The target is PhoP, the alkaline phosphatase synthesis transcriptional regulatory protein.

Target sequence: MEVIARVKAQLRRCSEFNYNEKKHTETIVVGELKLDTNSCVIYKGDKPISITSIEYKLLLLLMGNPKKVFTKKQIFESVWNEPFYGDDNTIMVHISKLRDKIEEDSKNPVYLKTIRGLGYKFESKK

Starting minibinder sequence: NNLTADEIEDIIIQYIAKSVNDFYKFGKKFLSSEEDKIELYDLAMDIFEEGYHALKDWRKRNQ

Backbone model:
């Protein structure tokens, strides 16, 4: 019951998110992480990970452009669809929470990395 | 209406993030070089991450 209801809720949100975005009809894979853009579900191995809509949008941006460094401005404007005024602390909270969900050790991330002086990027383990 | 432990944790995390951002915004007013502003920002991010993980660790020890 819980799993089926969660999947149905995710599918409804996915339709809303993809309506105004570039079409993504593929699975995006980085290491053990798999983002299914048709269902808006993220997997670690074969297990689905419970994420928020903001976390999904972050993953879509970053995993869709692996190894690319994104500034705070680029992340904010892409994920929130609003102008970035340089004072928003929201991104680092979401990054830390997302690391808790996808990293083996959130204190030592291997996927979602901070690039000092520049921003963030997503890459697979070395 | 009592907040859950997770909700209280999130409130504290948001406060830490706001405080660190305020520290950065205030400090950068006294800096003229872009390199120094970048270094201050990197310091602010380090402070946030240390606070975030300290809170997580403290919660584990007291729960």
């Amino acid at each position: 019951m819980e799993v089926i209801a969660r999947v149905k809720a995710q599918l409804r949100r996915c339709s809303e998110f993809n309506y105004n975005e570039k079409k993504h009809t593929e699975t995006i894979v980085v290491g053990e992480l798999k983002l299914d853009t048709n269902s808006c579900v993220i997997y670690k191995g074969d297990k689905p990970i419970s994420i928020t809509s903001i976390e999904y949008k972050l993953l879509l941006l970053l995993m869709g452009n692996p190894k690319k460094v994104f500034t705070k401005k680029q992340i904010f404007e892409s994920v929130w669809n609003e102008p970035f005024y340089g004072d928003d602390n929201t991104i680092m909270v979401h990054i830390s929470k997302l690391r808790d969900k996808i990293e083996e050790d959130s204190k030592n991330p291997v996927y979602l990395k901070t690039i000092r002086g520049l921003g963030y990027k997503f890459e697979s383990k070395k | 209406n009592n907040l859950t432990a997770d909700e209280i944790e999130d409130i504290i995390i948001q406060y830490i993030a706001k405080s660190v951002n305020d520290f950065y915004k205030f400090g950068k007013k006294f800096l003229s070089s872009e390199e120094d502003k970048i270094e201050l920002y990197d310091l602010a991010m380090d402070i946030f991450e240390e606070g975030y993980h300290a809170l997580k660790d403290w919660r584990k020890r007291n729960q």

All structures and outcomes here are computed, not measured, with binding judged by scoring predicted interfaces.

## Candidate 1: K18G/K25E

In binder helix 1, K18 grazes target N89 and K25 rests against target D87. K18G/K25E is predicted to be neutral, so the starting design remains the baseline. G18 still grazes N89, while E25 has no stable partner, suggesting that neither lysine contributes much here.

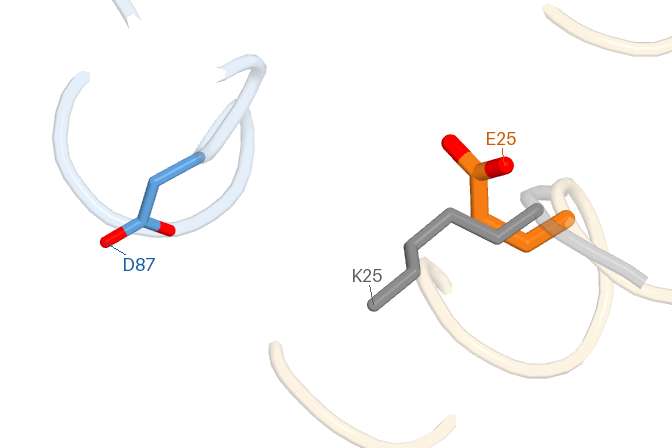
Binder K25E beside target D87, with the old side chain gray, the new one orange and the target residue blue. Dashes in these pictures mark polar contacts in a single prediction; some don't hold up in repeat predictions, and the text doesn't count them.

## Candidate 2: G51Q

G51Q adds a side chain at a helix 2 position with no lasting target contact. Computed binding is essentially unchanged, and the mutation is not kept. Q51 also finds no partner, which probably explains the indifference.

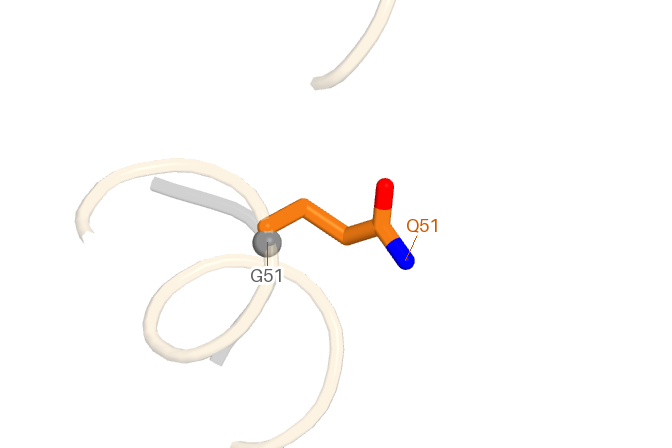
Binder G51Q, with no target residue near enough to draw.

## Candidate 3: Q14Y/N21Y

In helix 1, Q14 lies against target V93 and N21 hydrogen-bonds to the target backbone at D87. Q14Y/N21Y scores level with the baseline and is set aside. Y14 touches target T90 and V93, while Y21 meets D87 and N89 and bonds to the G86 backbone. Binder V20 loses target M92, so gains and losses may cancel.

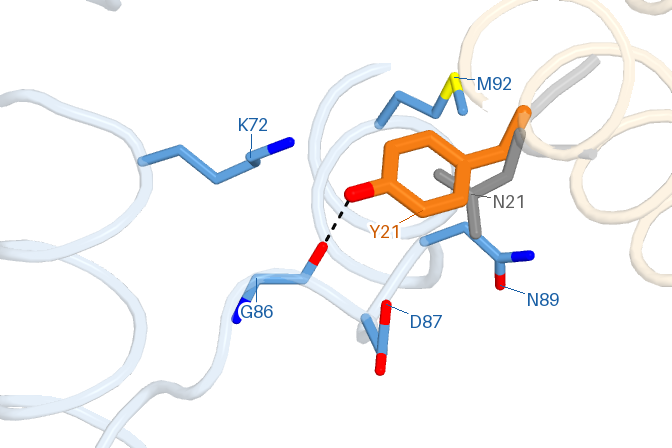
Binder N21Y among target K72, G86, D87, N89 and M92.

## Candidate 4: Y52L

Y52L replaces a helix 2 tyrosine that sits against target S96 and D100 and hydrogen-bonds to the latter. Computed binding goes down sharply. The binder can no longer be placed reliably, plausibly because leucine offers neither the broad ring nor the hydroxyl suited to this polar patch.

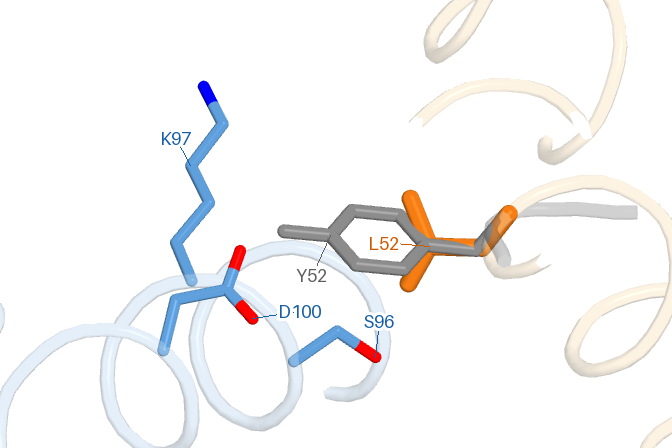
Binder Y52L laid onto the earlier design's pose, with target S96, K97 and D100.

## Candidate 5: E49Y

E49, in helix 2, forms a hydrogen bond with target S96 and a salt bridge with target R99. E49Y is inferior by the score. Tyrosine only brushes those residues, and binder V20 loses target M92. A rigid, uncharged ring may fit here less well than a long, flexible polar side chain.

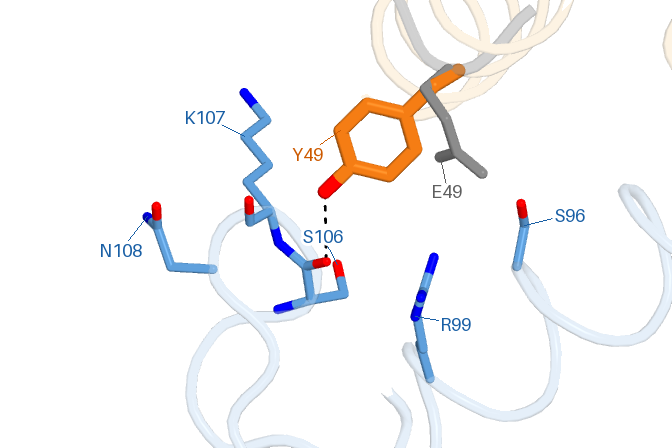
Binder E49Y near target S96, R99, S106 and K107.

## Candidate 6: F48G

F48G removes the helix 2 ring that covers target M92 and V93. The mutation is predicted to destabilize the complex severely. No dependable binding mode emerges, consistent with the loss of a hydrophobic anchor; glycine may also weaken the helix.

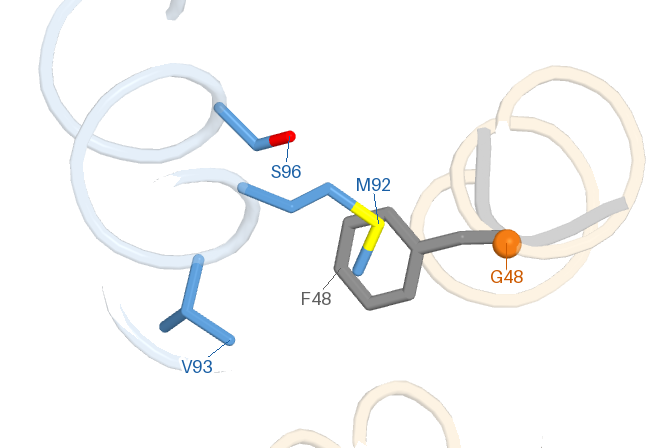
Binder F48G opposite target M92, V93 and S96.

## Candidate 7: M45E

M45E puts an acid in place of a helix 2 methionine that leans on Y120, in a target strand. The candidate scores above the baseline and replaces it. E45 hydrogen-bonds to Y120, whose hydroxyl is a natural partner for a carboxylate. This apparently outweighs a lost contact between binder V20 and target M92.

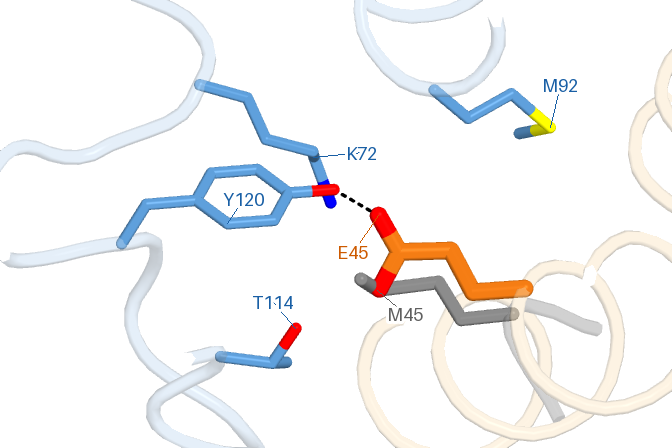
Binder M45E with target K72, M92, T114 and Y120.

## Candidate 8: D42I

D42, in helix 2, meets a target loop, touching R116 and hydrogen-bonding to the G117 backbone. D42I is predicted to be deleterious. Isoleucine touches both residues but cannot make that bond. Binder Y41 gains a hydrogen bond to target K72, yet binder I38, E45 and E49 lose interactions with target G117, Y120 and R99, respectively. The aspartate may therefore help align the helix.

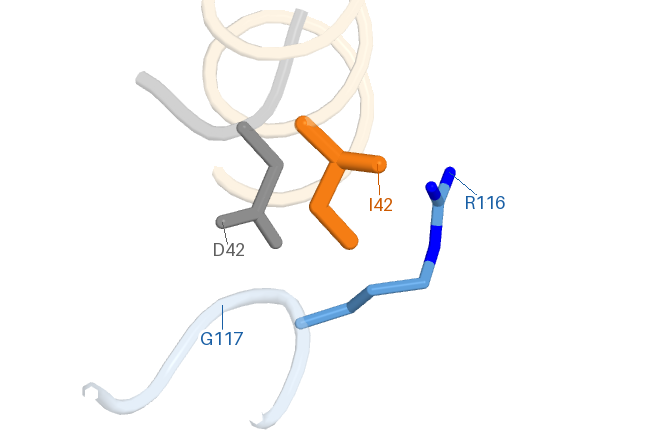
Binder D42I beside target R116 and G117.

## Candidate 9: E49D/K56Y

E49D/K56Y alters helix 2, where E49 engages target S96 and R99 and K56 forms a salt bridge with target D100. The pair scores far below the baseline, and its placement is uncertain. Aspartate may be too short and tyrosine lacks the charge to pair with D100, but their effects cannot be separated.

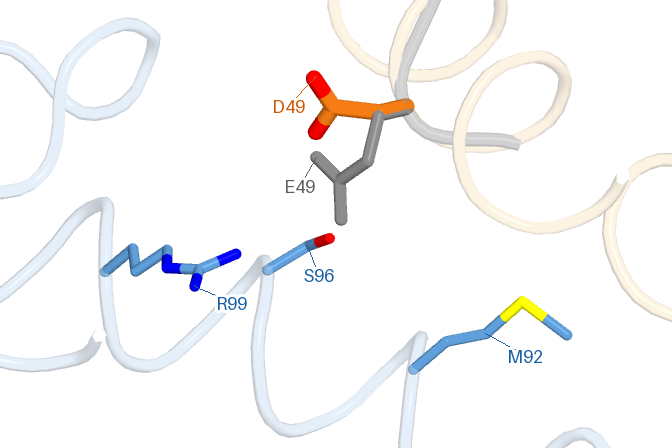
Binder E49D near target M92, S96 and R99.

## Candidate 10: I13M

I13M exchanges a branched helix 1 side chain, seated on target V93, for a longer, flexible one. Computed binding goes down steeply. M13 retains V93 and also reaches target K97, so the contacts do not explain the result.

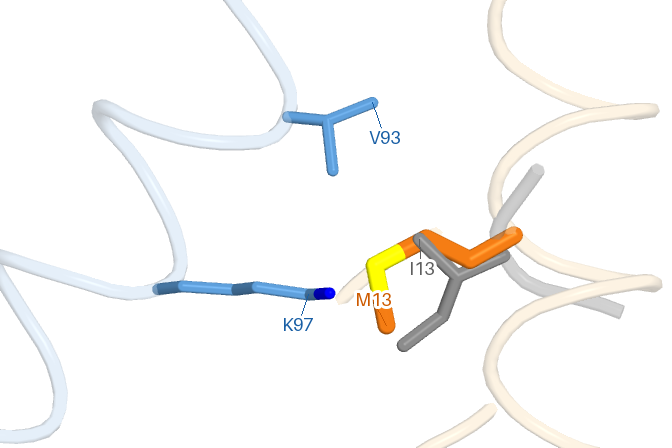
Binder I13M with target V93 and K97.

## Candidate 11: N21Y/F48E

Binder N21 contacts target D87 and N89, bonding to the D87 backbone, while binder F48 covers target M92 and V93. N21Y/F48E is far inferior by the score and yields no trustworthy pose. A charge on that hydrophobic patch is the likelier cause, since N21Y is tolerated in candidate 3, though neither mutation is tested alone.

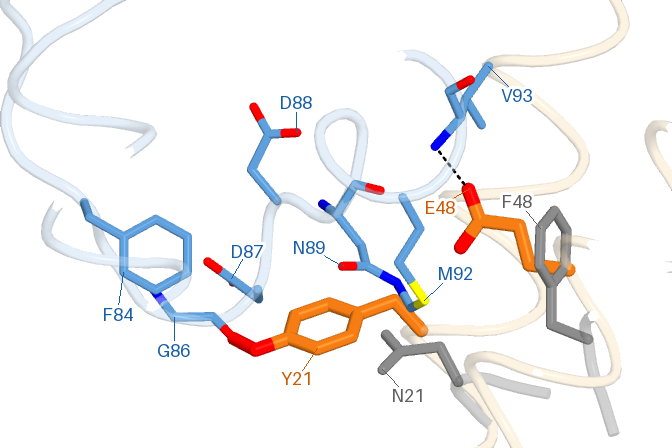
Binder N21Y/F48E with target G86, D87, N89, M92 and V93.

## Candidate 12: A17M/E49R

A17, in helix 1, touches target N89, and binder E49 bonds with target S96 and R99. A17M/E49R is predicted to be neutral and is not retained. R49 brings a like charge close to R99, but M17 adds target V93, binder N21 and Y41 gain hydrogen bonds to N89, and binder E45 meets target M92. These gains may offset the repulsion.

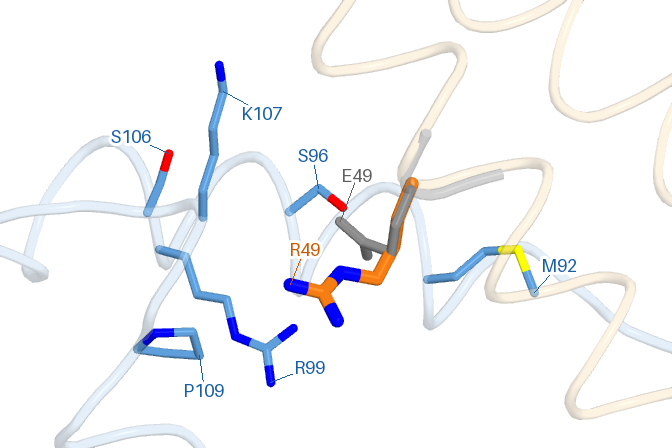
Binder E49R among target M92, S96, R99, S106 and K107.

## Candidate 13: Q14Y/Y15R

In the baseline's helix 1, Q14 only skims target N89, V93 and K97, and Y15 has no regular partner. Q14Y/Y15R is superior by the score, and both mutations join M45E in the baseline.

Y14 nestles among target R6, V7, Q10, T90 and V93, hydrogen-bonding to Q10 and H94. Binder D10, I11 and V20 gain target V7, I4 and M92, respectively, while binder N21 and K56 lose their bonds to target D87 and D100. The ring's wider reach is a plausible explanation, although R15, still without a partner, could act indirectly.

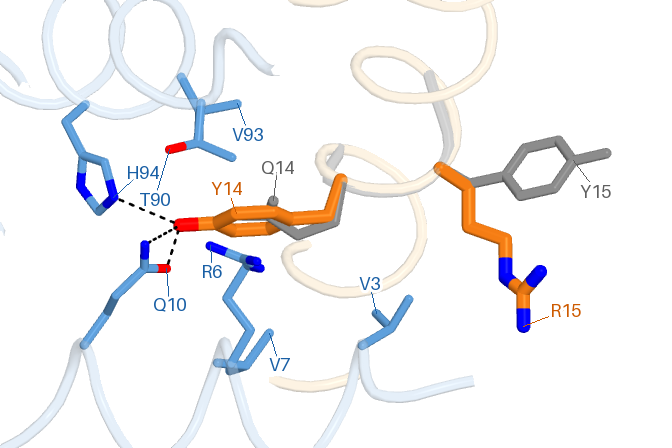
Binder Q14Y/Y15R, with the old binder laid onto the new pose, near target R6, V7, Q10, T90, V93 and H94.

## Candidate 14: V20A/D42F

Binder V20 rests on target M92, and binder D42 holds the target loop at R116 and G117. V20A/D42F is predicted to be strongly deleterious. A20 scarcely reaches target N89 and M92, and F42 touches the loop without the backbone hydrogen bond. Either loss could be responsible, even though binder N21 regains its bond to target D87.

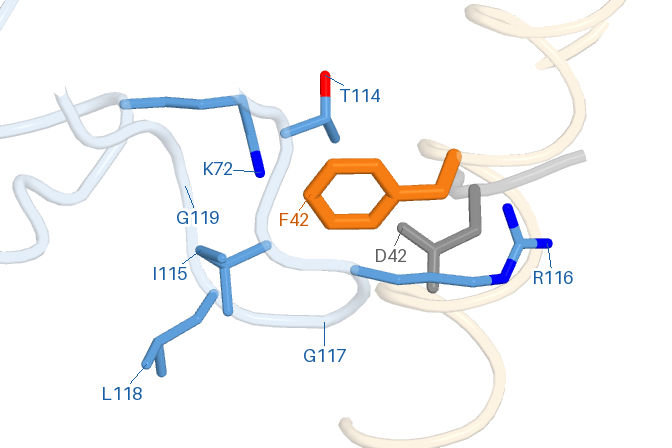
Binder D42F near target K72, T114, R116 and G117.

## Candidate 15: K25Q/H53K

Binder K25 lies against target D87, and H53, in helix 2, against target loop residues S106 and K107. With K25Q/H53K, computed binding goes far down. Q25 merely grazes target G86 and D87, and K53 keeps only K107. Binder D57 loses its salt bridge to K107, and binder V20 loses target M92. Placing lysine beside lysine may unsettle the loop contact.

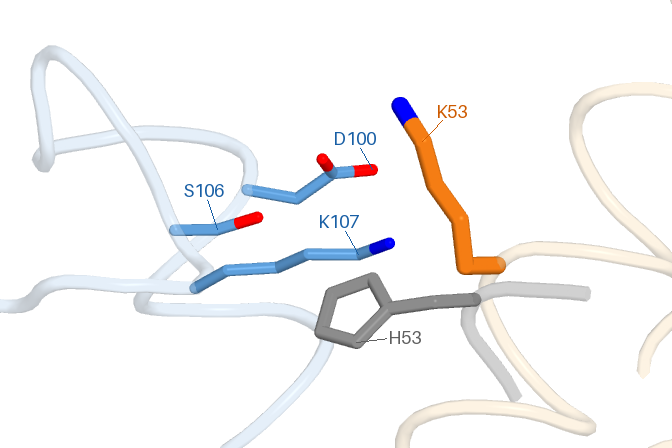
Binder H53K with target D100, S106 and K107.

## Candidate 16: D10Y/F48V

D10, in helix 1, touches target V7 and pairs with target K97; binder F48 covers target M92 and V93. D10Y/F48V is predicted to destabilize the complex greatly, leaving no reliable pose. Removing the charge and shrinking the hydrophobic anchor may both contribute.

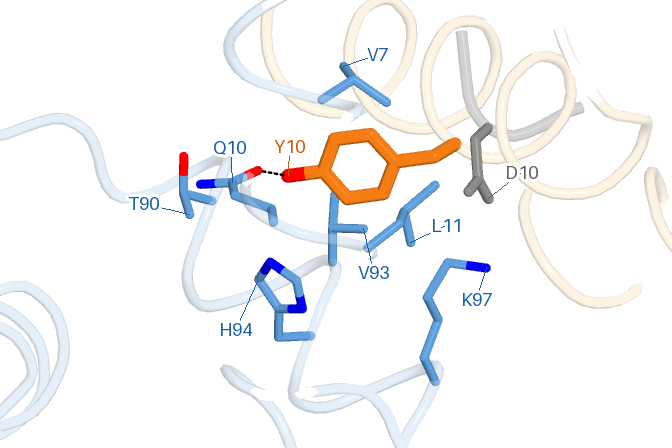
Binder D10Y near target V7, Q10, H94 and K97.

## Candidate 17: K25N/D42Q

K25N/D42Q changes the binder residues that meet target D87 and the target R116–G117 loop, respectively. It scores far below the baseline. N25 has no steady partner, and Q42 keeps only R116. Binder Y41 switches its hydrogen bond from target N89 to K72, while binder Y14 loses packing against target Q10 and binder E45 its bond to target Y120. The missing G117 bond, common to every D42 replacement, is a likely factor.

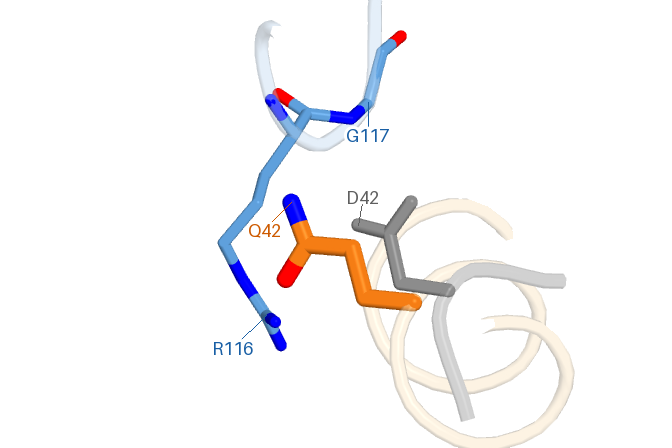
Binder D42Q beside target R116 and G117.

## Candidate 18: Y41E

Y41, in helix 2, contacts target K72 and N89 and hydrogen-bonds to the latter. Y41E is predicted to be beneficial and enters the baseline. Binder E41 and E45 now both form salt bridges with K72. This charge pairing seems to outweigh the contacts that binder D10 and Y14 lose with target V7, and binder I11 with target I4.

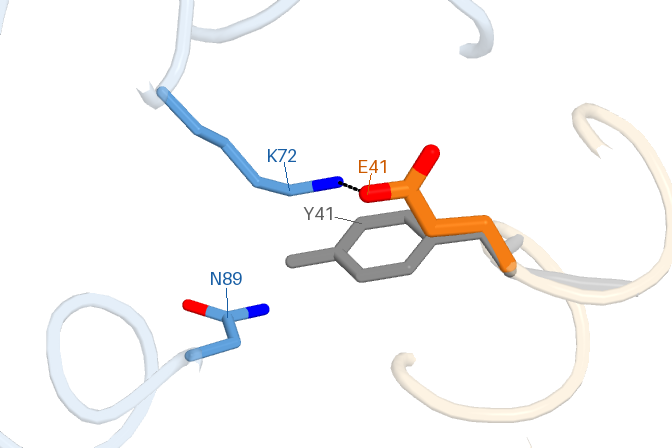
Binder Y41E with target K72 and N89.

## Final design and target preferences

The best design carries Q14Y/Y15R/Y41E/M45E. It scores far above the starting design, and its interface is predicted with confidence.

Final sequence: NNLTADEIEDIIIYRIAKSVNDFYKFGKKFLSSEEDKIELEDLAEDIFEEGYHALKDWRKRNQ

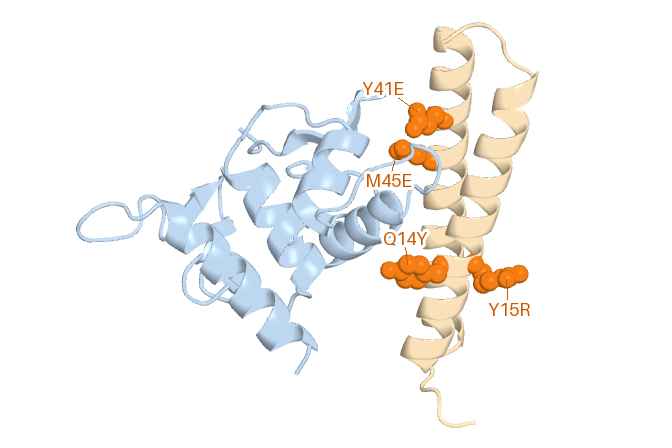
The whole final complex, with the target pale blue, the binder pale orange and side chains that differ from the start as orange spheres.

The predictions favor a hydrophobic center, with binder I13, V20 and F48 covering target M92 and V93. They also favor tyrosines that both pack and hydrogen-bond: binder Y52 at target D100, and binder Y14 at target V93 and H94, though the gain with Y14 appears only alongside R15.

Around this center, the models prefer acids facing the target's basic residues. Binder E41 and E45 share target K72, with E45 also bonding to target N89 and Y120, and binder D42 holds the target G117 backbone beside R116. Binder D10, D46, E49 and D57 pair with target K97, R116, R99 and K107, respectively, although of these only E49 is mutated alone.

The predictions argue against shrinking or charging binder F48, replacing D42, and making Y52L, I13M or E49Y. A positive charge at binder position 53, beside target K107, also looks unfavorable, though that evidence comes from a double mutation.